Student: The target is a GIY-YIG domain-containing protein from Arthrobacter sp. SW1: MPFAYMLRCSDGSYYVGSTQNLEIRLAQHQTGEGAAYTRRRRPVELVWFEEYARVDEAFAREKQVQGWSRAKREALIAGRYADLPRLSANRGSHGRQ

The starting nanobody, numbered sequentially along its chain, is: QVQLVESGGGLVQPGGSLRLSCAASGIISRILIAGWYRQAPGKQRELVARSPQYGPTKYADSVKGRFTISRDNDKSTVYLQMNSLKPEDTAVYYCNIFVQNRGDFRTENSWGQGTQVTVSS

Here is the predicted structure of the unmutated complex.
């Protein structure tokens, strides 16, 4: 089952990933066998996740969320999806001017 | 080590209703995904309803419009309201939850022992 997910690390930073087995991947992060970034910032908290039908969809979502500001990531965690267009507009758009 | 206690099953006439409950013991669990599955004799276990914390609730086509999954987070309890019951709904119903502990953030996938639902004319 493909998932995109977000962890809040012990230093308050976020880690975004995707996996085909969320339970196993979370256990790997907690044991230090997940990623170098999270290994040094344990324990980690799962704060958001979404299921996808396909691996490439989960990966695309991972890449999308990795590019988001902290404010957009926090709106995602809180389920405030209606705020996402406003938060994007406040940052402006690339290619303006 | 989350323990699940299922209740609410029984014998009911066609067209009747039942409400299944699944109470998680262990005082501080955050339910990430709540689900109900069922297994009839000689059949494979099938998804009935699944409610992730993020994303849409999913129902098996055979139960859409008749069954509703819900939860009460204050009681750490998941429910399945089953209306317009049919003989083909006869099965053992299992609660399945994926939880995260707030204290240490460990996660656990837990299954209930099952509760029998029998719909007979």
């Amino acid at each position: 089952m493909p998932f995109a997910y977000m962890l809040r690390c012990s230093d308050g930073s976020y880690y975004v990933g995707s996996t085909q087995n969320l339970e196993i991947r979370l256990a790997q992060h907690q044991t230090g066998e997940g990623a170098a970034y999270t290994r040094r910032r344990r324990p980690v908290e799962l704060v958001w996740f979404e299921e996808y039908a396909r691996v490439d969809e989960a990966f695309a979502r991972e890449k999308q969320v990795q590019g988001w500001s902290r404010a957009k990531r926090e709106a995602l965690i809180a389920g405030r999806y209606a705020d996402l267009p406003r938060l994007s507009a406040n940052r402006g758009s690339h290619g303006r001017q | 080590q989350v323990q699940l206690v299922e209740s609410g099953g029984g014998l009911v006439q066609p067209g009747g209703s039942l409400r299944l409950s699944c109470a998680a013991s262990g005082i501080i669990s955050r339910i990430l995904i709540a689900g109900w599955y069922r297994q009839a004799p000689g059949k494979q276990r099938e998804l009935v309803a699944r409610s992730p914390q993020y994303g849409p609730t999913k129902y098996a086509d055979s139960v859409k419009g008749r069954f509703t999954i819900s939860r009460d987070n204050d009681k750490s309890t998941v429910y399945l309201q089953m209306n317009s019951l049919k003989p083909e709904d006869t099965a053992v119903y299992y609660c399945n939850i994926f939880v995260q502990n707030r204290g240490d953030f460990r996660t656990e996938n837990s299954w209930g022992q099952g509760t029998q639902v029998t719909v007979s004319s």

Where do they meet?

Tutor: Around the target's E45 to E51 strand, with F3, the P43–V44 loop, and helices bearing L22, E23, L26 and I77. All structures and binding effects here are computational estimates that experiments would have to confirm. Each mutant is compared with the reference, the best design so far.

Student: The binder's F105, in CDR3, rests against target P43, V44 and E45. What does F105G do?

Tutor: It is predicted to destabilize the complex greatly, and no reliable pose emerges. Glycine probably leaves that patch uncovered and loosens the loop.

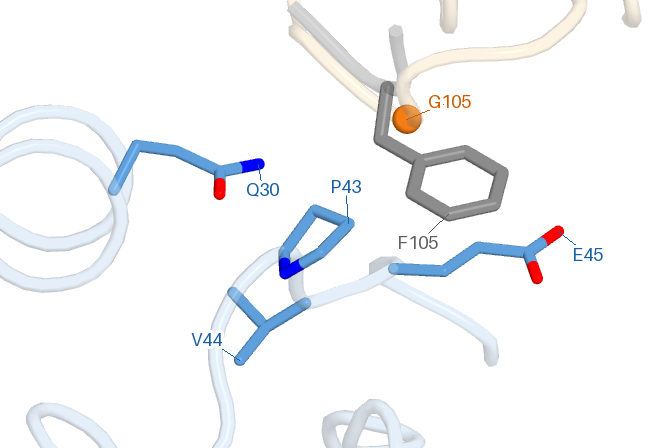
F105G beside target Q30, P43, V44 and E45, with the old side chain gray, the new one orange and target residues blue. The close-ups each come from a single predicted structure, whose polar contacts are dashed; the text counts only contacts that most of the models share.

Student: And F105K, at the same patch?

Tutor: Predicted affinity falls sharply, again without a dependable pose. Lysine could in principle pair with target E45, but it likely cannot replace the ring's broad nonpolar face.

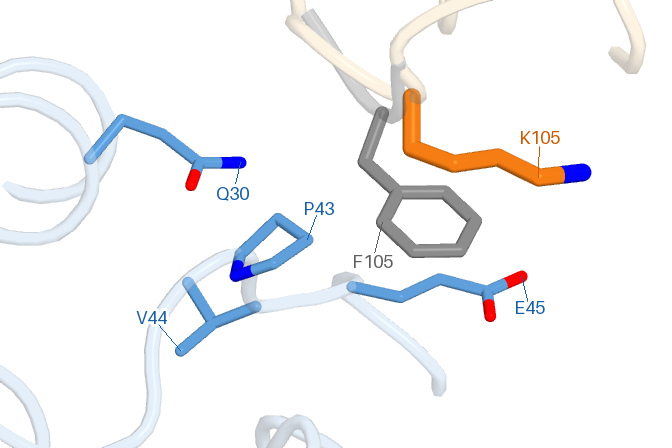
F105K with target Q30, P43, V44 and E45.

Student: In CDR2, R50 forms a salt bridge with target E51. What about R50Y?

Tutor: The modelled interaction gets much weaker. Tyrosine hydrogen-bonds to E51, and the binder's F105 backbone gains a hydrogen bond to target Q30. The stiff, bulky ring may fit poorly here.

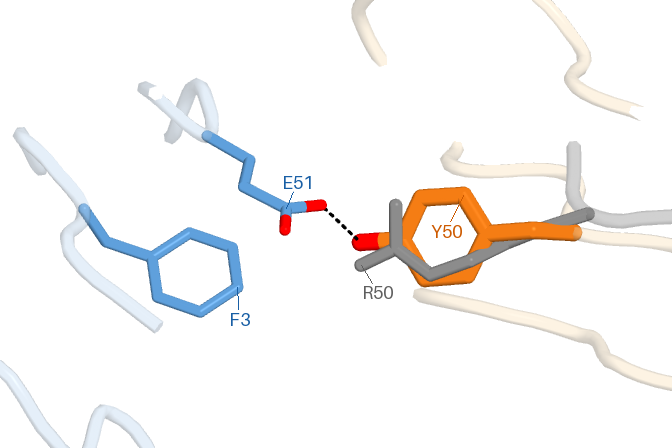
R50Y with target F3 and E51.

Student: The binder's Y54, also in CDR2, lies against target V47, W48, F49 and I77, hydrogen-bonding to the V47 and I77 backbones. How does Y54I fare?

Tutor: It is predicted to impair binding severely, leaving the placement uncertain. Isoleucine is hydrophobic but lacks the ring and hydroxyl that seem to suit this pocket.

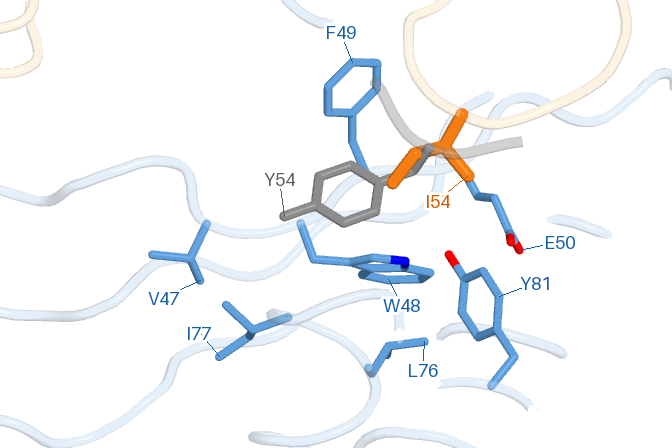
Y54I amid target V47, W48, F49, E50, L76, I77 and Y81.

Student: What if R50K changes the binder's partner for target E51?

Tutor: Predicted affinity rises, and this mutant becomes the reference. Lysine keeps the salt bridge, so the contacts don't explain the gain, though a slimmer side chain may fit more easily.

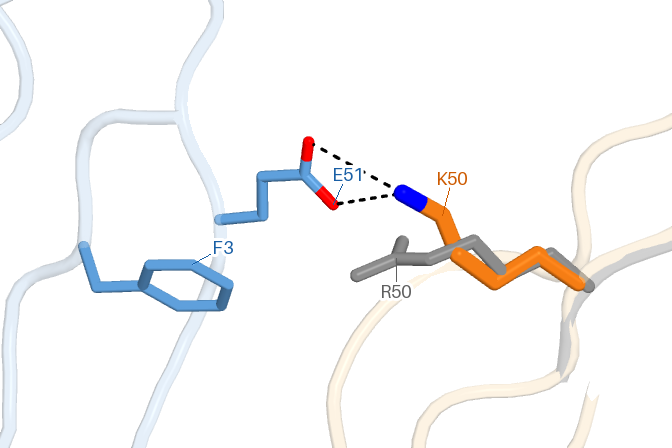
R50K with target F3 and E51.

Student: D104 in CDR3 only grazes target Q30 and P43. What happens with D104V?

Tutor: The modelled interaction gets far weaker, with no trustworthy pose. Such slight contacts don't account for that. Aspartate may help shape the loop that presents the binder's F105.

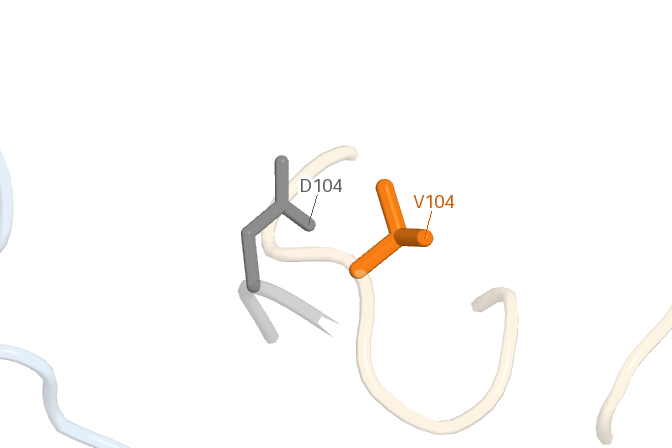
D104V, with no target residue near enough to be drawn.

Student: R30 in CDR1 hydrogen-bonds to the target's L46 backbone, while Y54 fills its pocket by target W48, F49 and I77. What about R30K with Y54S?

Tutor: The pair is predicted to destabilize the complex. K30 only brushes target E45 and L46. S54 hydrogen-bonds to the target's F49 backbone, and the binder's P52 now leans on F49. These probably don't repay the lost contacts, but the replacements' effects can't be separated.

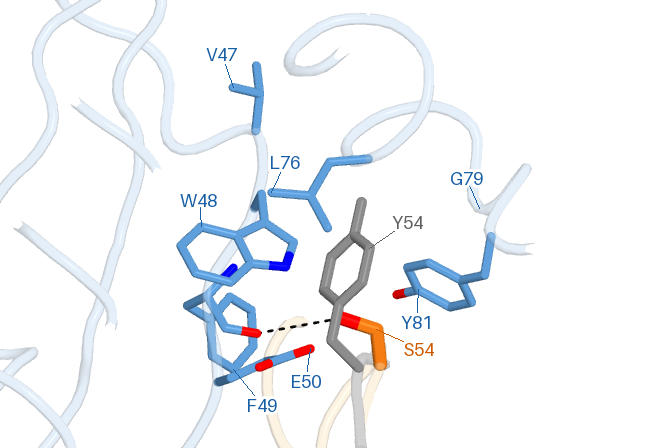
Y54S with target V47, W48, F49, E50, L76, G79 and Y81.

Student: Suppose Y54S, in that pocket, comes with G55D, where the binder's glycine lightly touches target E50 and Y81?

Tutor: Predicted affinity falls steeply. S54 hardly reaches target W48 and F49. D55 hydrogen-bonds to the target's E51 backbone but presses against the like-charged E50. Binder R30 gains a salt bridge to E45, while L32 loses target L46 and Q53 loses F49. Repulsion and an emptied pocket may both contribute.

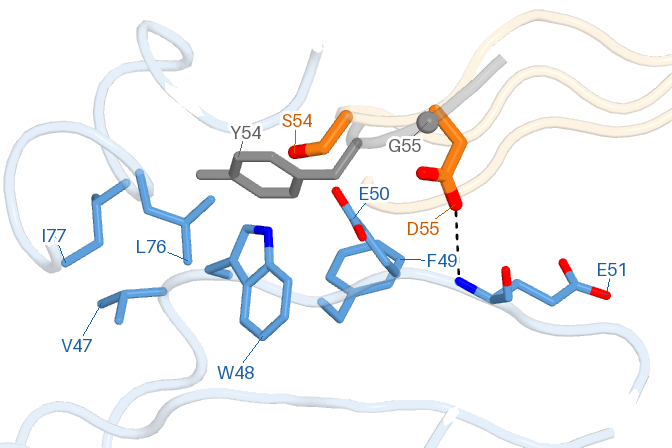
Y54S and G55D with target V47, W48, F49, E50, E51, L76 and I77.

Student: L32 in CDR1 sits against target L46 and F49. What does L32I do?

Tutor: It is predicted to impair binding greatly, and no convincing pose is found. Isoleucine branches closer to the backbone, so shape seems to matter beyond hydrophobicity.

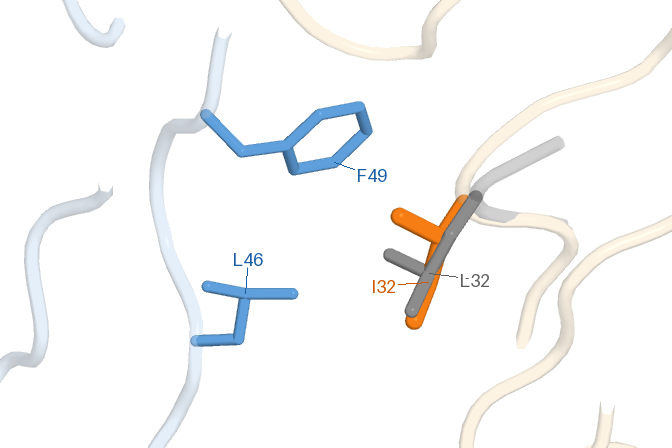
L32I with target L46 and F49.

Student: And R30M, at the binder's hydrogen bond to the target's L46 backbone?

Tutor: The modelled interaction gets weaker. Methionine makes no lasting contact and cannot donate that bond. Binder L32 also loses target L46, and Q53 loses F49, so arginine may help seat the neighboring residues.

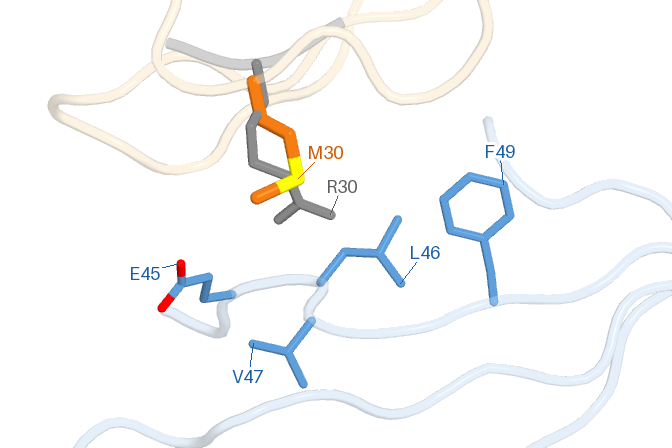
R30M with target E45, L46, V47 and F49.

Student: What about F105L, where the binder's ring covers target P43, V44 and E45?

Tutor: Predicted affinity falls a long way, and the pose is unresolved. Taken with glycine and lysine, leucine suggests that this patch needs a large, flat side chain.

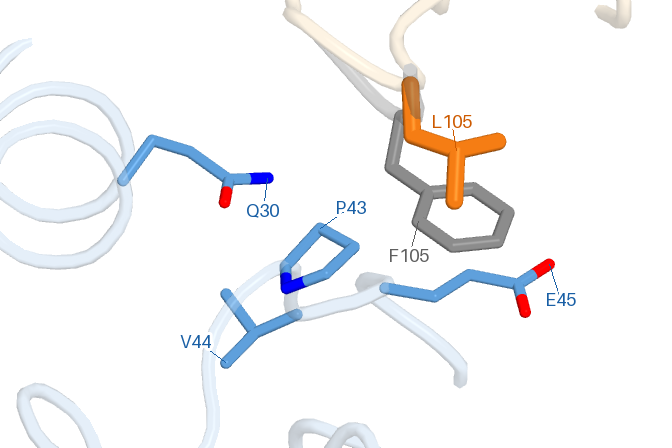
F105L with target Q30, P43, V44 and E45.

Student: In CDR2, Q53 rests on target F49, and T57 has no regular target contact. How do Q53L and T57P do together?

Tutor: They are predicted to impair binding. L53 still touches F49 and P57 stays clear, but binder Y54 loses its hydrogen bond to the target's I77 backbone. Proline may distort the loop, though either replacement could be responsible.

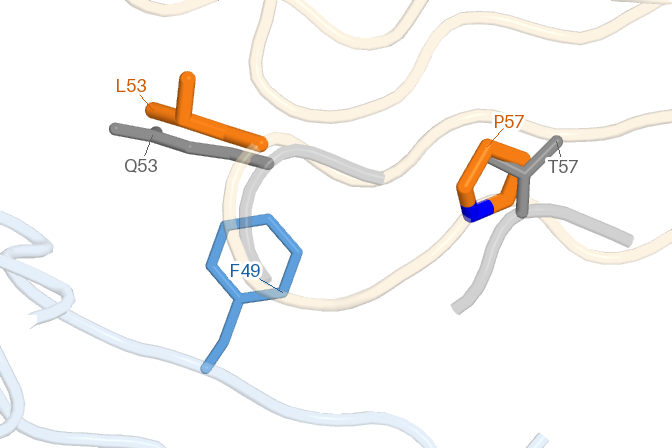
Q53L and T57P with target F49.

Student: And Q53D alone, at that contact with target F49?

Tutor: It is predicted to stabilize the complex and joins K50 in the reference. Aspartate still lies against F49, while binder R30 loses its hydrogen bond to the target's L46 backbone. The contacts give no clear reason for the gain.

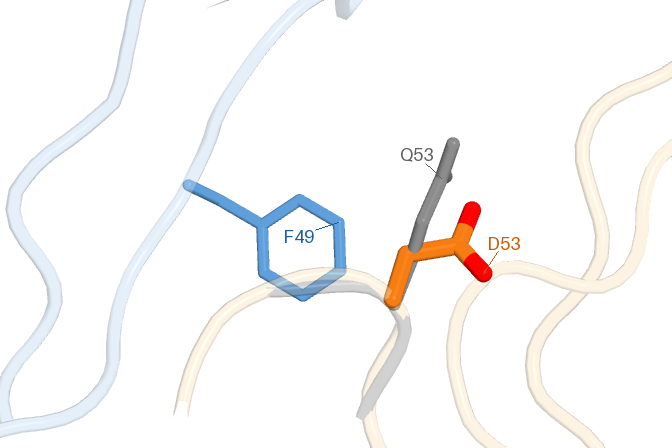
Q53D with target F49.

Student: R30 now just skims target L46, and its CDR1 neighbor I33 contacts target F3 and F49. What about R30K with I33P?

Tutor: The modelled interaction gets much weaker, with no credible pose. Proline could bend the backbone and spoil that hydrophobic contact, but lysine's share is unknown.

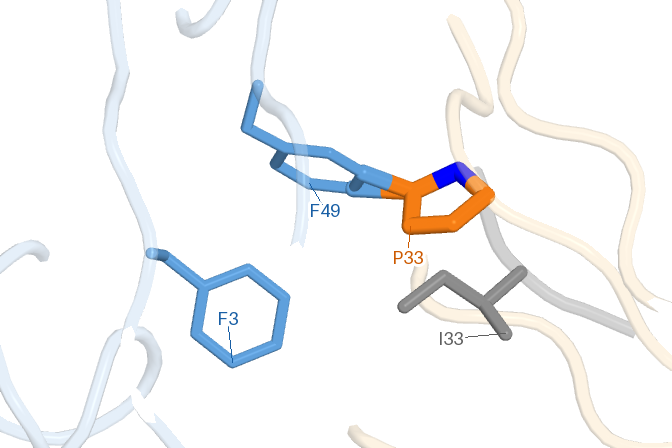
I33P with target F3 and F49.

Student: In this reference, the binder's L32 leans on target F49. What does L32F give?

Tutor: It is predicted to destabilize the complex substantially. The ring reaches both L46 and F49 on the target, and binder F98 gains contact with F49, but D53 loses it. The extra bulk may disturb the fit, which again suggests that leucine's shape matters.

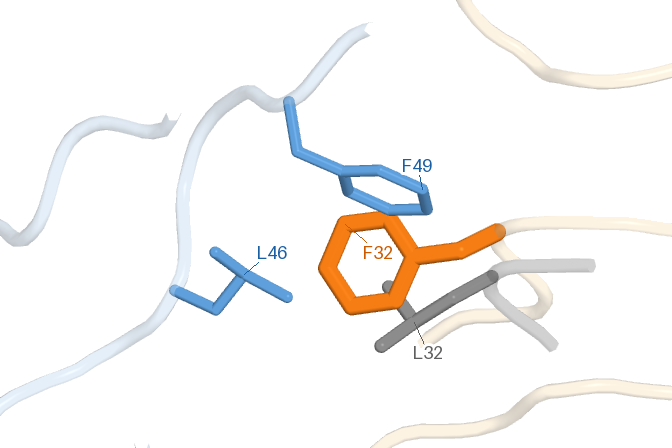
L32F with target L46 and F49.

Student: The binder's K50 pairs with target E51, and V99 in CDR3 has no persistent target contact. What about K50Q with V99A?

Tutor: Predicted affinity rises, and both enter the reference. Q50 scarcely touches E51, A99 stays off the target, and the binder's F105 backbone gains a hydrogen bond to target Q30. That bond also appears with R50Y, so it is no sure explanation. Neither replacement can be credited alone, but a salt bridge from position 50 appears dispensable.

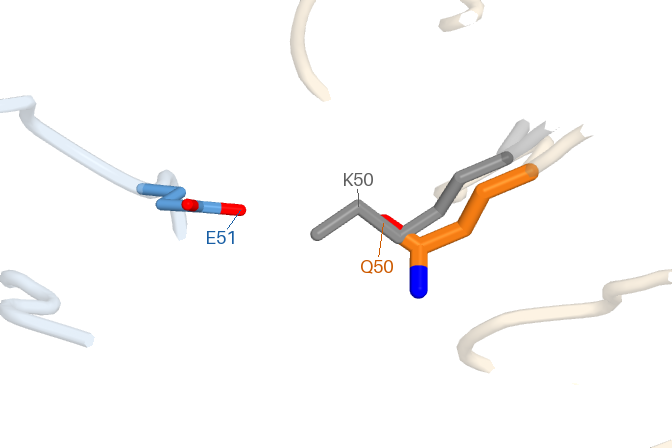
K50Q with target E51.

Student: Binder Y54 bonds to the target's V47 and I77 backbones and contacts W48, F49 and I77. F105 covers target P43 to E45, with its backbone bonded to Q30. What about Y54D with F105Q?

Tutor: Together they are predicted to impair binding severely, and no reliable pose remains. Smaller polar groups probably serve both patches poorly, in line with the earlier replacements at each.

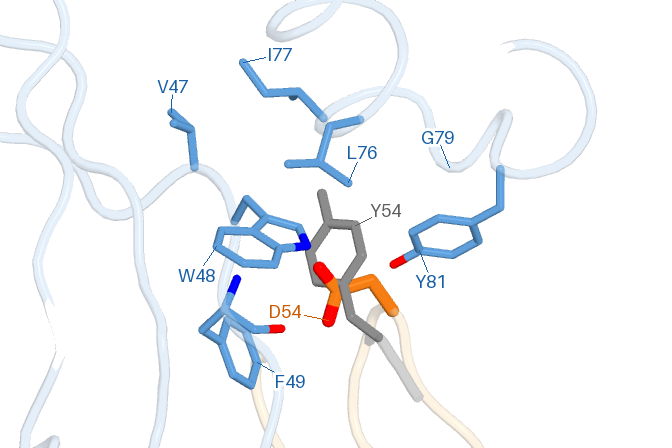
Y54D, laid onto the earlier design's pose, with target V47, W48, F49, L76, I77, G79 and Y81.

Student: Which design comes out best overall?

Tutor: The one with R50Q, Q53D and V99A, which has a confidently modelled interface and is predicted to bind far better than the start: QVQLVESGGGLVQPGGSLRLSCAASGIISRILIAGWYRQAPGKQRELVAQSPDYGPTKYADSVKGRFTISRDNDKSTVYLQMNSLKPEDTAVYYCNIFAQNRGDFRTENSWGQGTQVTVSS

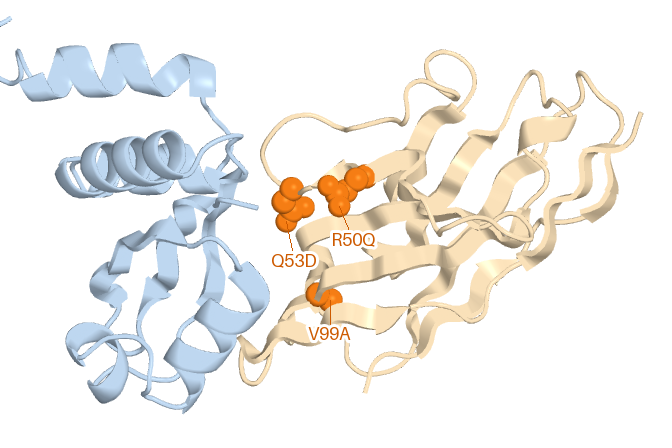
The final complex, with the target pale blue, the binder pale orange and side chains that differ from the start as orange spheres.

Student: So what does this target want from a binder?

Tutor: The predictions favor aromatic residues on either side of the target's E45 to E51 strand segment. The binder's Y54 packs against W48, F49 and I77 and bonds to the V47 and I77 backbones, while F105 covers P43 to E45. Around target F49, they favor leucine at binder position 32 and aspartate at 53, with I33 alongside.

In the final model, binder R30 and Q100 hydrogen-bond to the target's L46 backbone, F98 rests on E23 and L26, and K58 supplies the salt bridge to E51. Q100, F98 and K58 are never varied, so their importance is untested. Position 50 suits lysine, or glutamine together with A99, better than arginine or tyrosine.

The predictions argue against removing either ring at 54 and 105, reshaping L32, or replacing R30 or D104. They also warn against proline at 33 or 57 and an acid facing target E50, although those appear only in paired replacements.